# Mutations in an antibody Fv directed at Staphylococcus aureus ArcR

The binder, an antibody Fv, covers a surface of strands, loops and one helix on the HTH crp-type domain of ArcR, a transcriptional regulator of Staphylococcus aureus. The heavy chain lies over an acidic turn and neighbouring strands, while the light chain meets the helix and the domain's C-terminal tail.

Target sequence: KFAKDRIIKLICHLCQTVGYDQDEFYEIKQFLTIQLMSDMAGISRETAGHIIHELKDEKLVVKDHKNWLVSKHL

Starting Fv: VH: QVQLVQSGAEVKKPGASVKVSCKASGYNLSESTLNWMRQAPGQGLEWMGWIFRNGLAIKYADKFQGRVTFTLDTSISTAYMELSRLRSDDTAVYYCARFPGGYIPLAYWGQGTLVTVSS VL: DVVMTQSPLSLPVTLGQPASISCRSSQSLLNLFGMTLLHWYLQKPGQSPQLLIYKVSNRASGVPDRFSGSGSGTDFTLKISRVEAEDVGVYYCMQSRYFPYTFGQGTKLEIK

Numbering is sequential along each chain. All structures and binding changes are computed predictions, not measurements. Each candidate is compared with the parent sequence, the best design at that point.

## Candidate 1

The heavy-chain Ala57Tyr/light-chain Phe99Leu variant has lower predicted affinity than the parent sequence. The original residues rest against target Phe25 and His73, respectively. Tyrosine may crowd the alanine's site, but the variant cannot be placed reliably, and neither mutation is isolated.

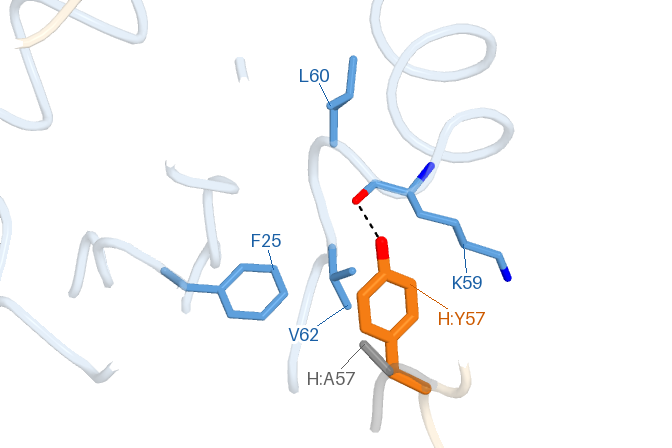
Heavy-chain Ala57Tyr, old side chain in gray and new in orange, with target Phe25, Lys59, Leu60 and Val62 in blue. Here and below, any dashes link polar atoms that lie close in one sampled model; only those that persist from model to model count as bonds in the text.

## Candidate 2

Computed binding for heavy-chain Ser32His/Arg53Tyr is weaker. In the parent sequence, Ser32 grazes target Asp23, while Arg53 hydrogen-bonds to target Gln22 and forms salt bridges with Glu27 and Asp64. No dependable complex emerges, but losing the positive charge is a plausible cost.

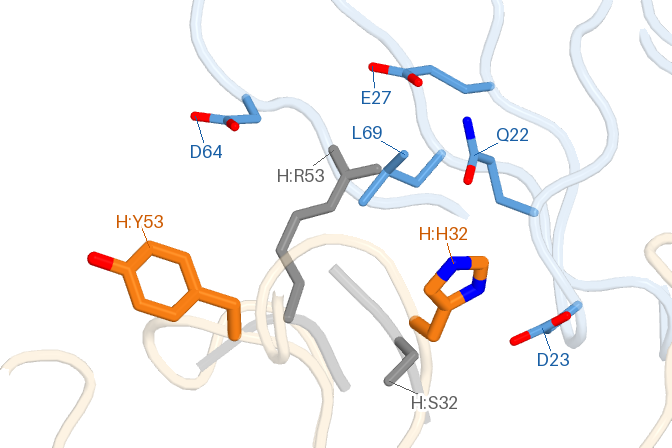
Heavy-chain Ser32His/Arg53Tyr with target Gln22, Asp23, Glu27 and Asp64.

## Candidate 3

After heavy-chain Phe52Trp/light-chain Phe33Gln, the binder is expected to lose affinity. Heavy-chain Phe52 contacts target Gln22, Phe25 and Leu69, and light-chain Phe33 nestles among target Cys12, Cys15, Gln16, Tyr26 and Lys72. Tryptophan may be too large, or glutamine too polar, although the variant's geometry is uncertain.

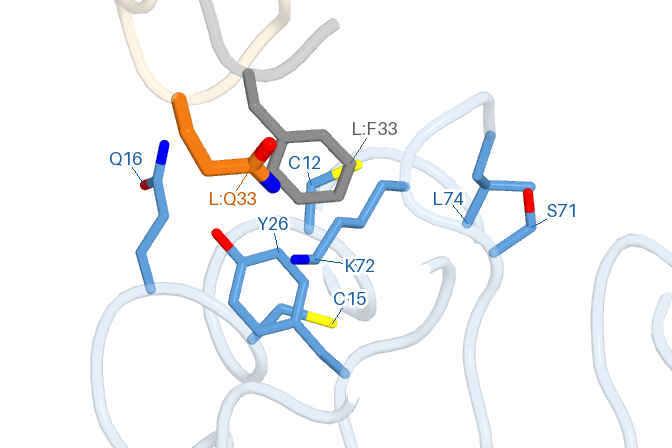
Light-chain Phe33Gln with target Cys12, Cys15, Gln16, Tyr26 and Lys72.

## Candidate 4

Heavy-chain Gly102Asp/light-chain Tyr98Trp seems largely inconsequential for predicted binding. Heavy-chain position 102 trades a backbone hydrogen bond to target Asp21 for a salt bridge with target Lys72, but its new carboxylate sits near that of Asp21, so attraction and repulsion may cancel. Light-chain position 98 loses a marginal contact with target His73. Neither mutation is kept.

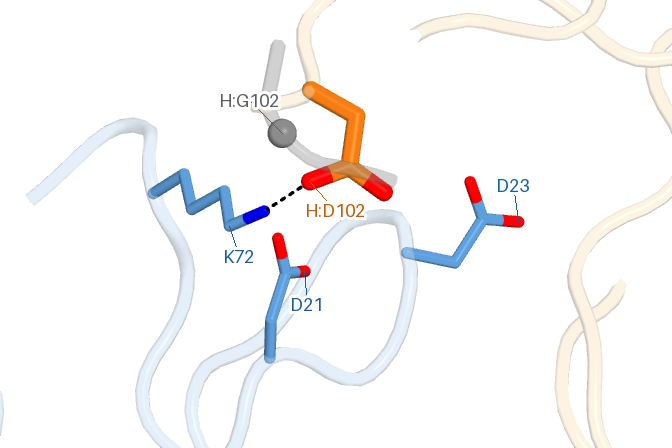
Heavy-chain Gly102Asp with target Asp21, Asp23 and Lys72.

## Candidate 5

Between heavy-chain Phe52His/Arg53Tyr and the parent sequence, the modelled binding advantage goes to the parent. Histidine offers target Phe25 and Leu69 a more polar ring, and tyrosine cannot replace the salt bridges to target Glu27 and Asp64. Either could matter, as the variant has no well-defined placement.

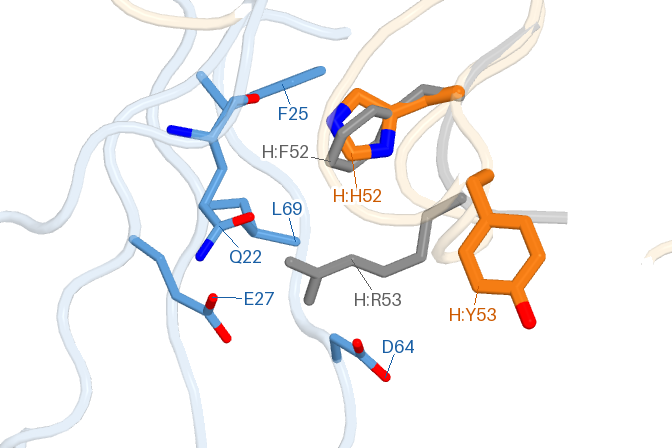
Heavy-chain Phe52His/Arg53Tyr laid onto the earlier design's pose, with target Gln22, Phe25, Glu27, Asp64 and Leu69.

## Candidate 6

The heavy-chain Ser32Asp variant's predicted affinity is lower than that of the parent sequence. This CDR-H1 serine only brushes target Asp23. The new complex is uncertain, but a carboxylate so near the acidic turn would plausibly be repelled.

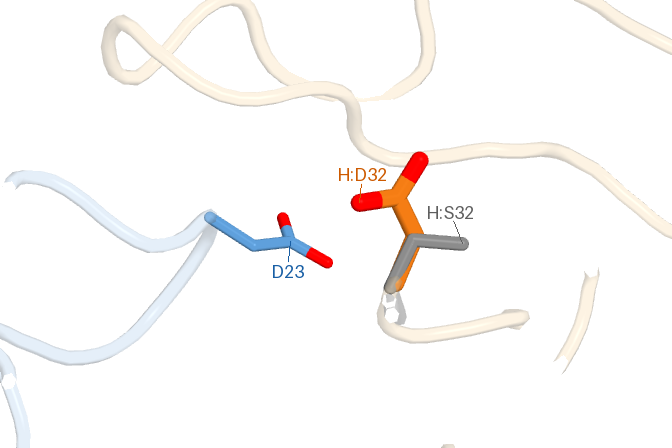
Heavy-chain Ser32Asp with target Asp23.

## Candidate 7

For heavy-chain Thr33Gly/Ala57Val, the computation gives tighter binding. Gly33 keeps the backbone hydrogen bond to target Asp23 but gives up threonine's packing against Asp23 and Glu24. In CDR-H2, Val57 reaches target Val62 as well as Phe25, while heavy-chain Phe52 loses contact with target Gln22 and Leu69. Valine's wider nonpolar reach may outweigh these losses, though its effect is not isolated. Both mutations enter the parent sequence.

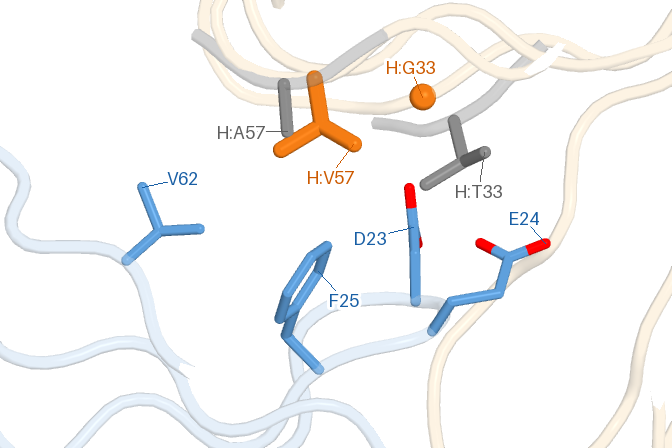
Heavy-chain Thr33Gly/Ala57Val with target Asp23, Glu24, Phe25 and Val62.

## Candidate 8

After heavy-chain Gly33Thr/Pro100Gly, the binder is predicted to gain affinity. The restored threonine adds packing and a side-chain hydrogen bond to target Asp23, while position 100 loses its faint contact there. Heavy-chain Ser32 now hydrogen-bonds to that aspartate and heavy-chain Tyr103 leans against it, although heavy-chain Arg98 loses its salt bridge to it. Removing the rigid proline may let CDR-H3 settle around the turn, but either mutation could contribute. This candidate becomes the parent sequence.

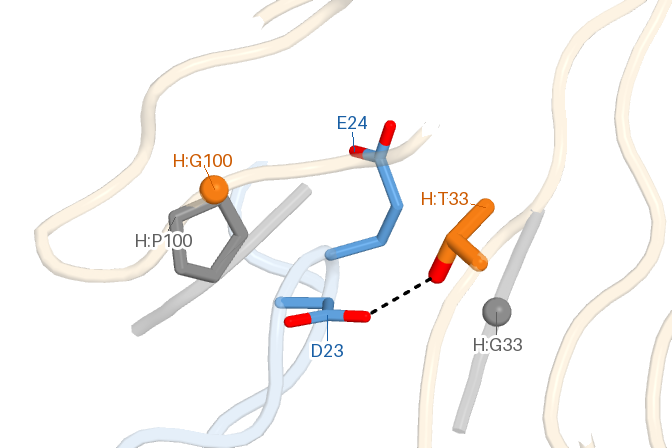
Heavy-chain Gly33Thr/Pro100Gly with target Asp23 and Glu24.

## Candidate 9

Placed in the parent sequence, heavy-chain Glu31Gln/light-chain Phe99Leu appears unfavorable to modelled binding. Heavy-chain position 31 shifts its glancing contact from target Asp23 to Gln22, and the leucine still meets target His73. An aromatic ring may suit that histidine better, but the contacts do not clearly explain the loss.

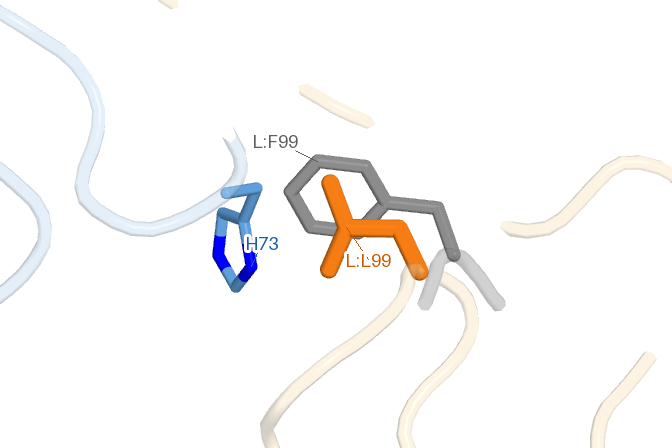
Light-chain Phe99Leu with target His73.

## Candidate 10

Comparing heavy-chain Glu31Lys/Arg53Lys with the parent sequence, predicted binding favors the parent. Lys53 keeps the salt bridges to target Glu27 and Asp64 but lacks arginine's hydrogen bond to target Gln22, which heavy-chain Lys31 hardly reaches. Charge alone may not replace the branched guanidinium group, although the mutation at position 31 could also be responsible.

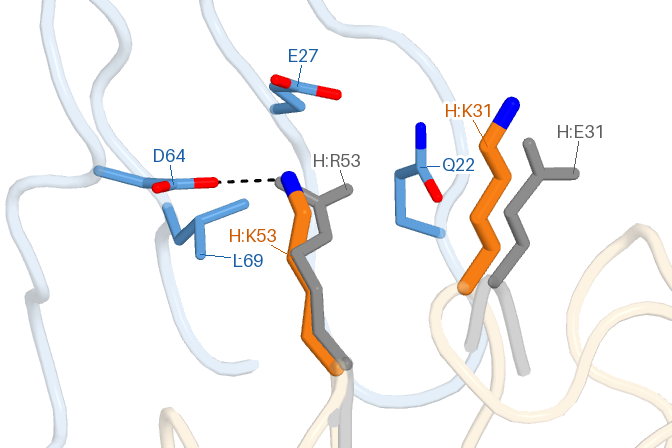
Heavy-chain Glu31Lys/Arg53Lys with target Gln22, Glu27 and Asp64.

## Candidate 11

The heavy-chain Thr33His/Arg53Tyr variant has far lower predicted affinity. It removes both the hydroxyl that bonds to target Asp23 and the charge that pairs with target Glu27 and Asp64. Disturbing both polar sites may explain the large drop, but no trustworthy structure is available to check this.

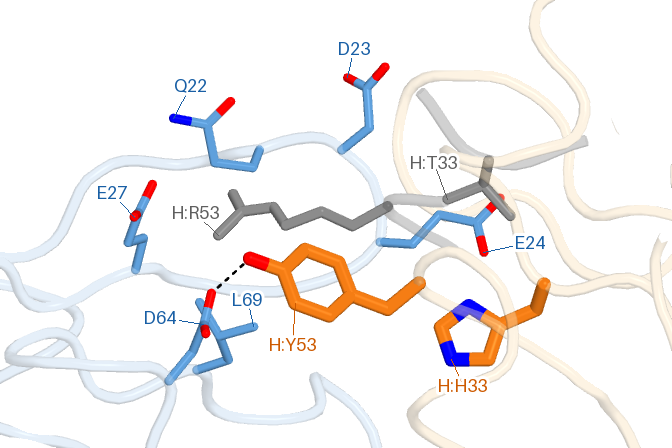
Heavy-chain Thr33His/Arg53Tyr with target Gln22, Asp23, Glu24, Glu27 and Asp64.

## Candidate 12

Heavy-chain Ser32Thr/Phe52Ala is computed to bind more weakly. Threonine preserves serine's hydrogen bond to target Asp23, whereas alanine scarcely reaches target Phe25, and heavy-chain Arg53 loses its bond to target Gln22. Lost ring-to-ring packing is the likelier cause, though it is not tested separately.

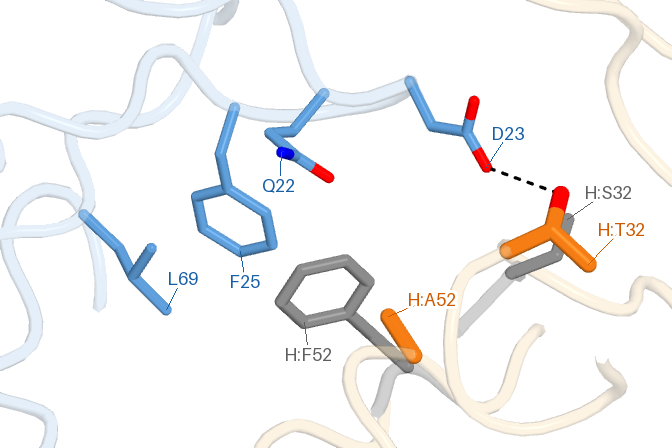
Heavy-chain Ser32Thr/Phe52Ala with target Gln22, Asp23 and Phe25.

## Candidate 13

After light-chain Arg97Lys, the binder is expected to roughly match the parent sequence in affinity. Arginine hydrogen-bonds to the backbone of target His73, and lysine holds that residue through its own backbone, so the exchange may be about even. The mutation is not carried forward.

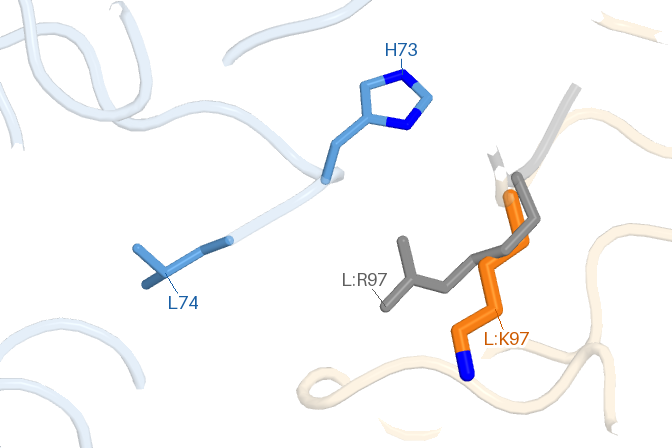
Light-chain Arg97Lys with target His73 and Leu74.

## Candidate 14

Heavy-chain Phe99Asn seems favorable to predicted binding. In the parent sequence, this CDR-H3 phenylalanine presses a nonpolar ring against target Asp23 and Glu24. Asparagine hydrogen-bonds to both, and its amide is probably a better partner for carboxylates shielded from water. Among other shifts, heavy-chain Ser32 loses its bond to target Asp23, while light-chain Arg97 gains bonds to target His73 and Leu74. The mutation joins the parent sequence.

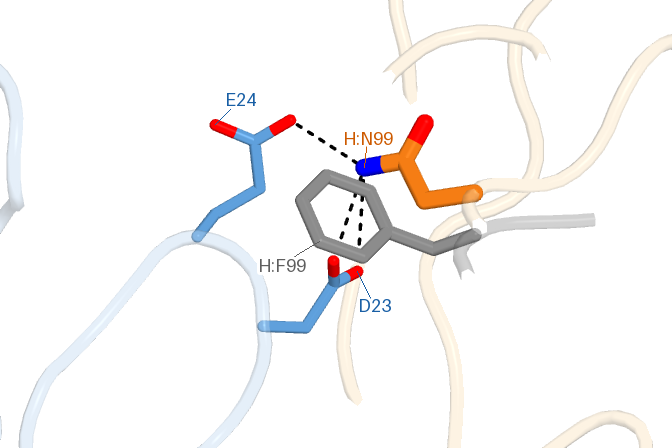
Heavy-chain Phe99Asn with target Asp23 and Glu24.

## Candidate 15

Between light-chain Phe33Tyr and the parent sequence, the advantage in computed binding lies with the parent. The ring keeps its packing against target Cys12, Cys15, Gln16, Tyr26 and Lys72 and adds a hydrogen bond to the backbone of target Ser71. These contacts do not explain the loss, though burying the hydroxyl may cost more than its bond returns.

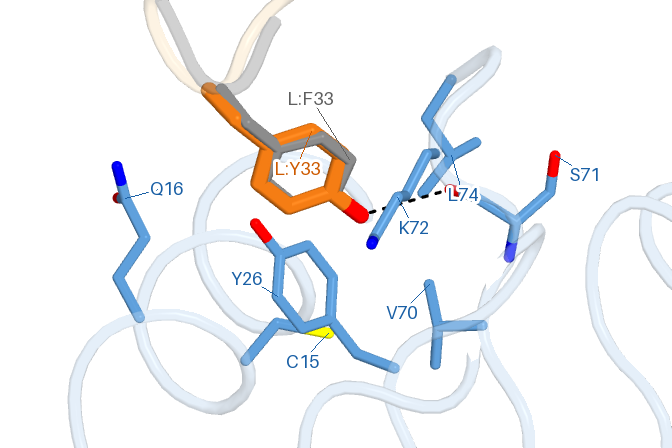
Light-chain Phe33Tyr with target Cys15, Gln16, Tyr26, Ser71 and Lys72.

## Candidate 16

For light-chain Asn31Gln/Tyr101Leu, modelled affinity is lower than for the parent sequence. Glutamine retains the hydrogen bond to the backbone of target Lys72. Leucine makes no lasting contact, whereas tyrosine bonds to both target Glu24 and His73, and heavy-chain Trp50 also loses its bond to that glutamate. Breaking this link between the target's turn and tail probably contributes.

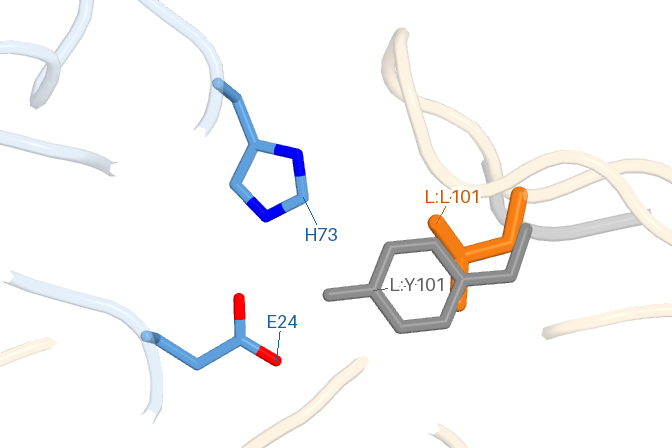
Light-chain Tyr101Leu with target Glu24 and His73.

## Candidate 17

Computed binding for heavy-chain Arg53Ser/Val57Leu is far weaker. Short, neutral serine cannot reproduce arginine's bonds to target Gln22, Glu27 and Asp64, and leucine may fit poorly where valine meets target Phe25, Lys59 and Val62. Both explanations are tentative, since the variant's position on the target is unresolved.

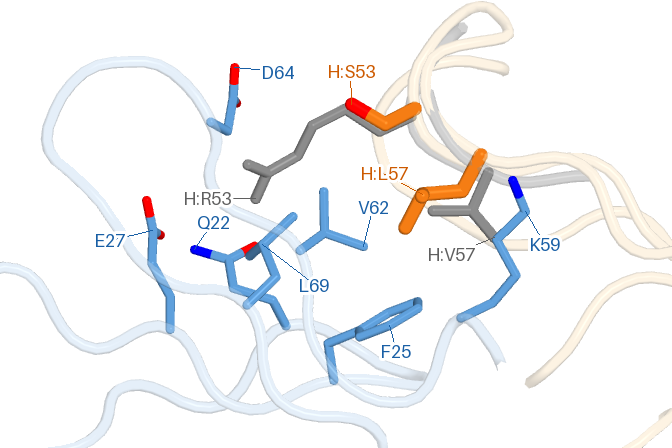
Heavy-chain Arg53Ser/Val57Leu with target Gln22, Phe25, Glu27, Lys59, Val62 and Asp64.

## Final design and target preferences

Candidate 14 is the best design overall, differing from the start by heavy-chain Ala57Val/Phe99Asn/Pro100Gly. Its predicted binding is far better than that of the starting Fv, and its interface is modelled with moderate confidence.

Final Fv: VH: QVQLVQSGAEVKKPGASVKVSCKASGYNLSESTLNWMRQAPGQGLEWMGWIFRNGLVIKYADKFQGRVTFTLDTSISTAYMELSRLRSDDTAVYYCARNGGGYIPLAYWGQGTLVTVSS VL: DVVMTQSPLSLPVTLGQPASISCRSSQSLLNLFGMTLLHWYLQKPGQSPQLLIYKVSNRASGVPDRFSGSGSGTDFTLKISRVEAEDVGVYYCMQSRYFPYTFGQGTKLEIK

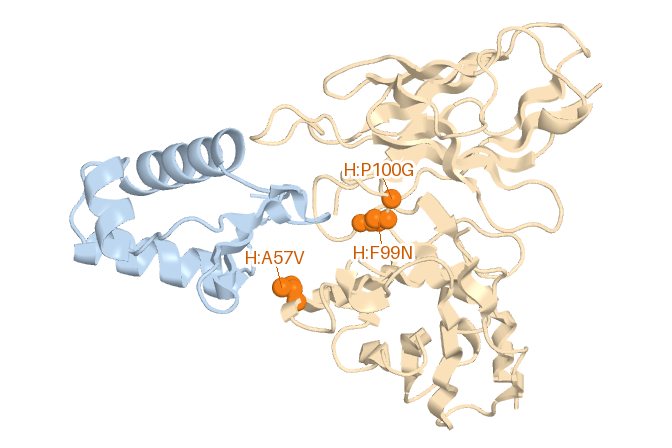
The final complex, with the target pale blue, the binder pale orange and side chains that differ from the start as orange spheres.

At the target's acidic Asp23–Glu24 turn, the predictions favor compact, neutral hydrogen-bond donors: asparagine at heavy-chain 99, the only gain traced to a single mutation, and threonine at heavy-chain 33, accompanied by glycine at 100. Along the strands, they favor heavy-chain Arg53 facing target Gln22, Glu27 and Asp64, with aromatic heavy-chain Trp50 and Phe52 and the smaller Val57 around target Phe25. Toward the helix and tail, they favor a nonpolar ring at light-chain 33 and a tyrosine at light-chain 101 that bridges target Glu24 and His73, while light-chain 97 accepts arginine or lysine.

The predictions argue against aspartate at heavy-chain 32 and added polarity at light-chain 33. On the less direct evidence of paired mutations, they also disfavor replacing heavy-chain Phe52 or Arg53, putting leucine at light-chain 99 or 101, and going larger than valine at heavy-chain 57.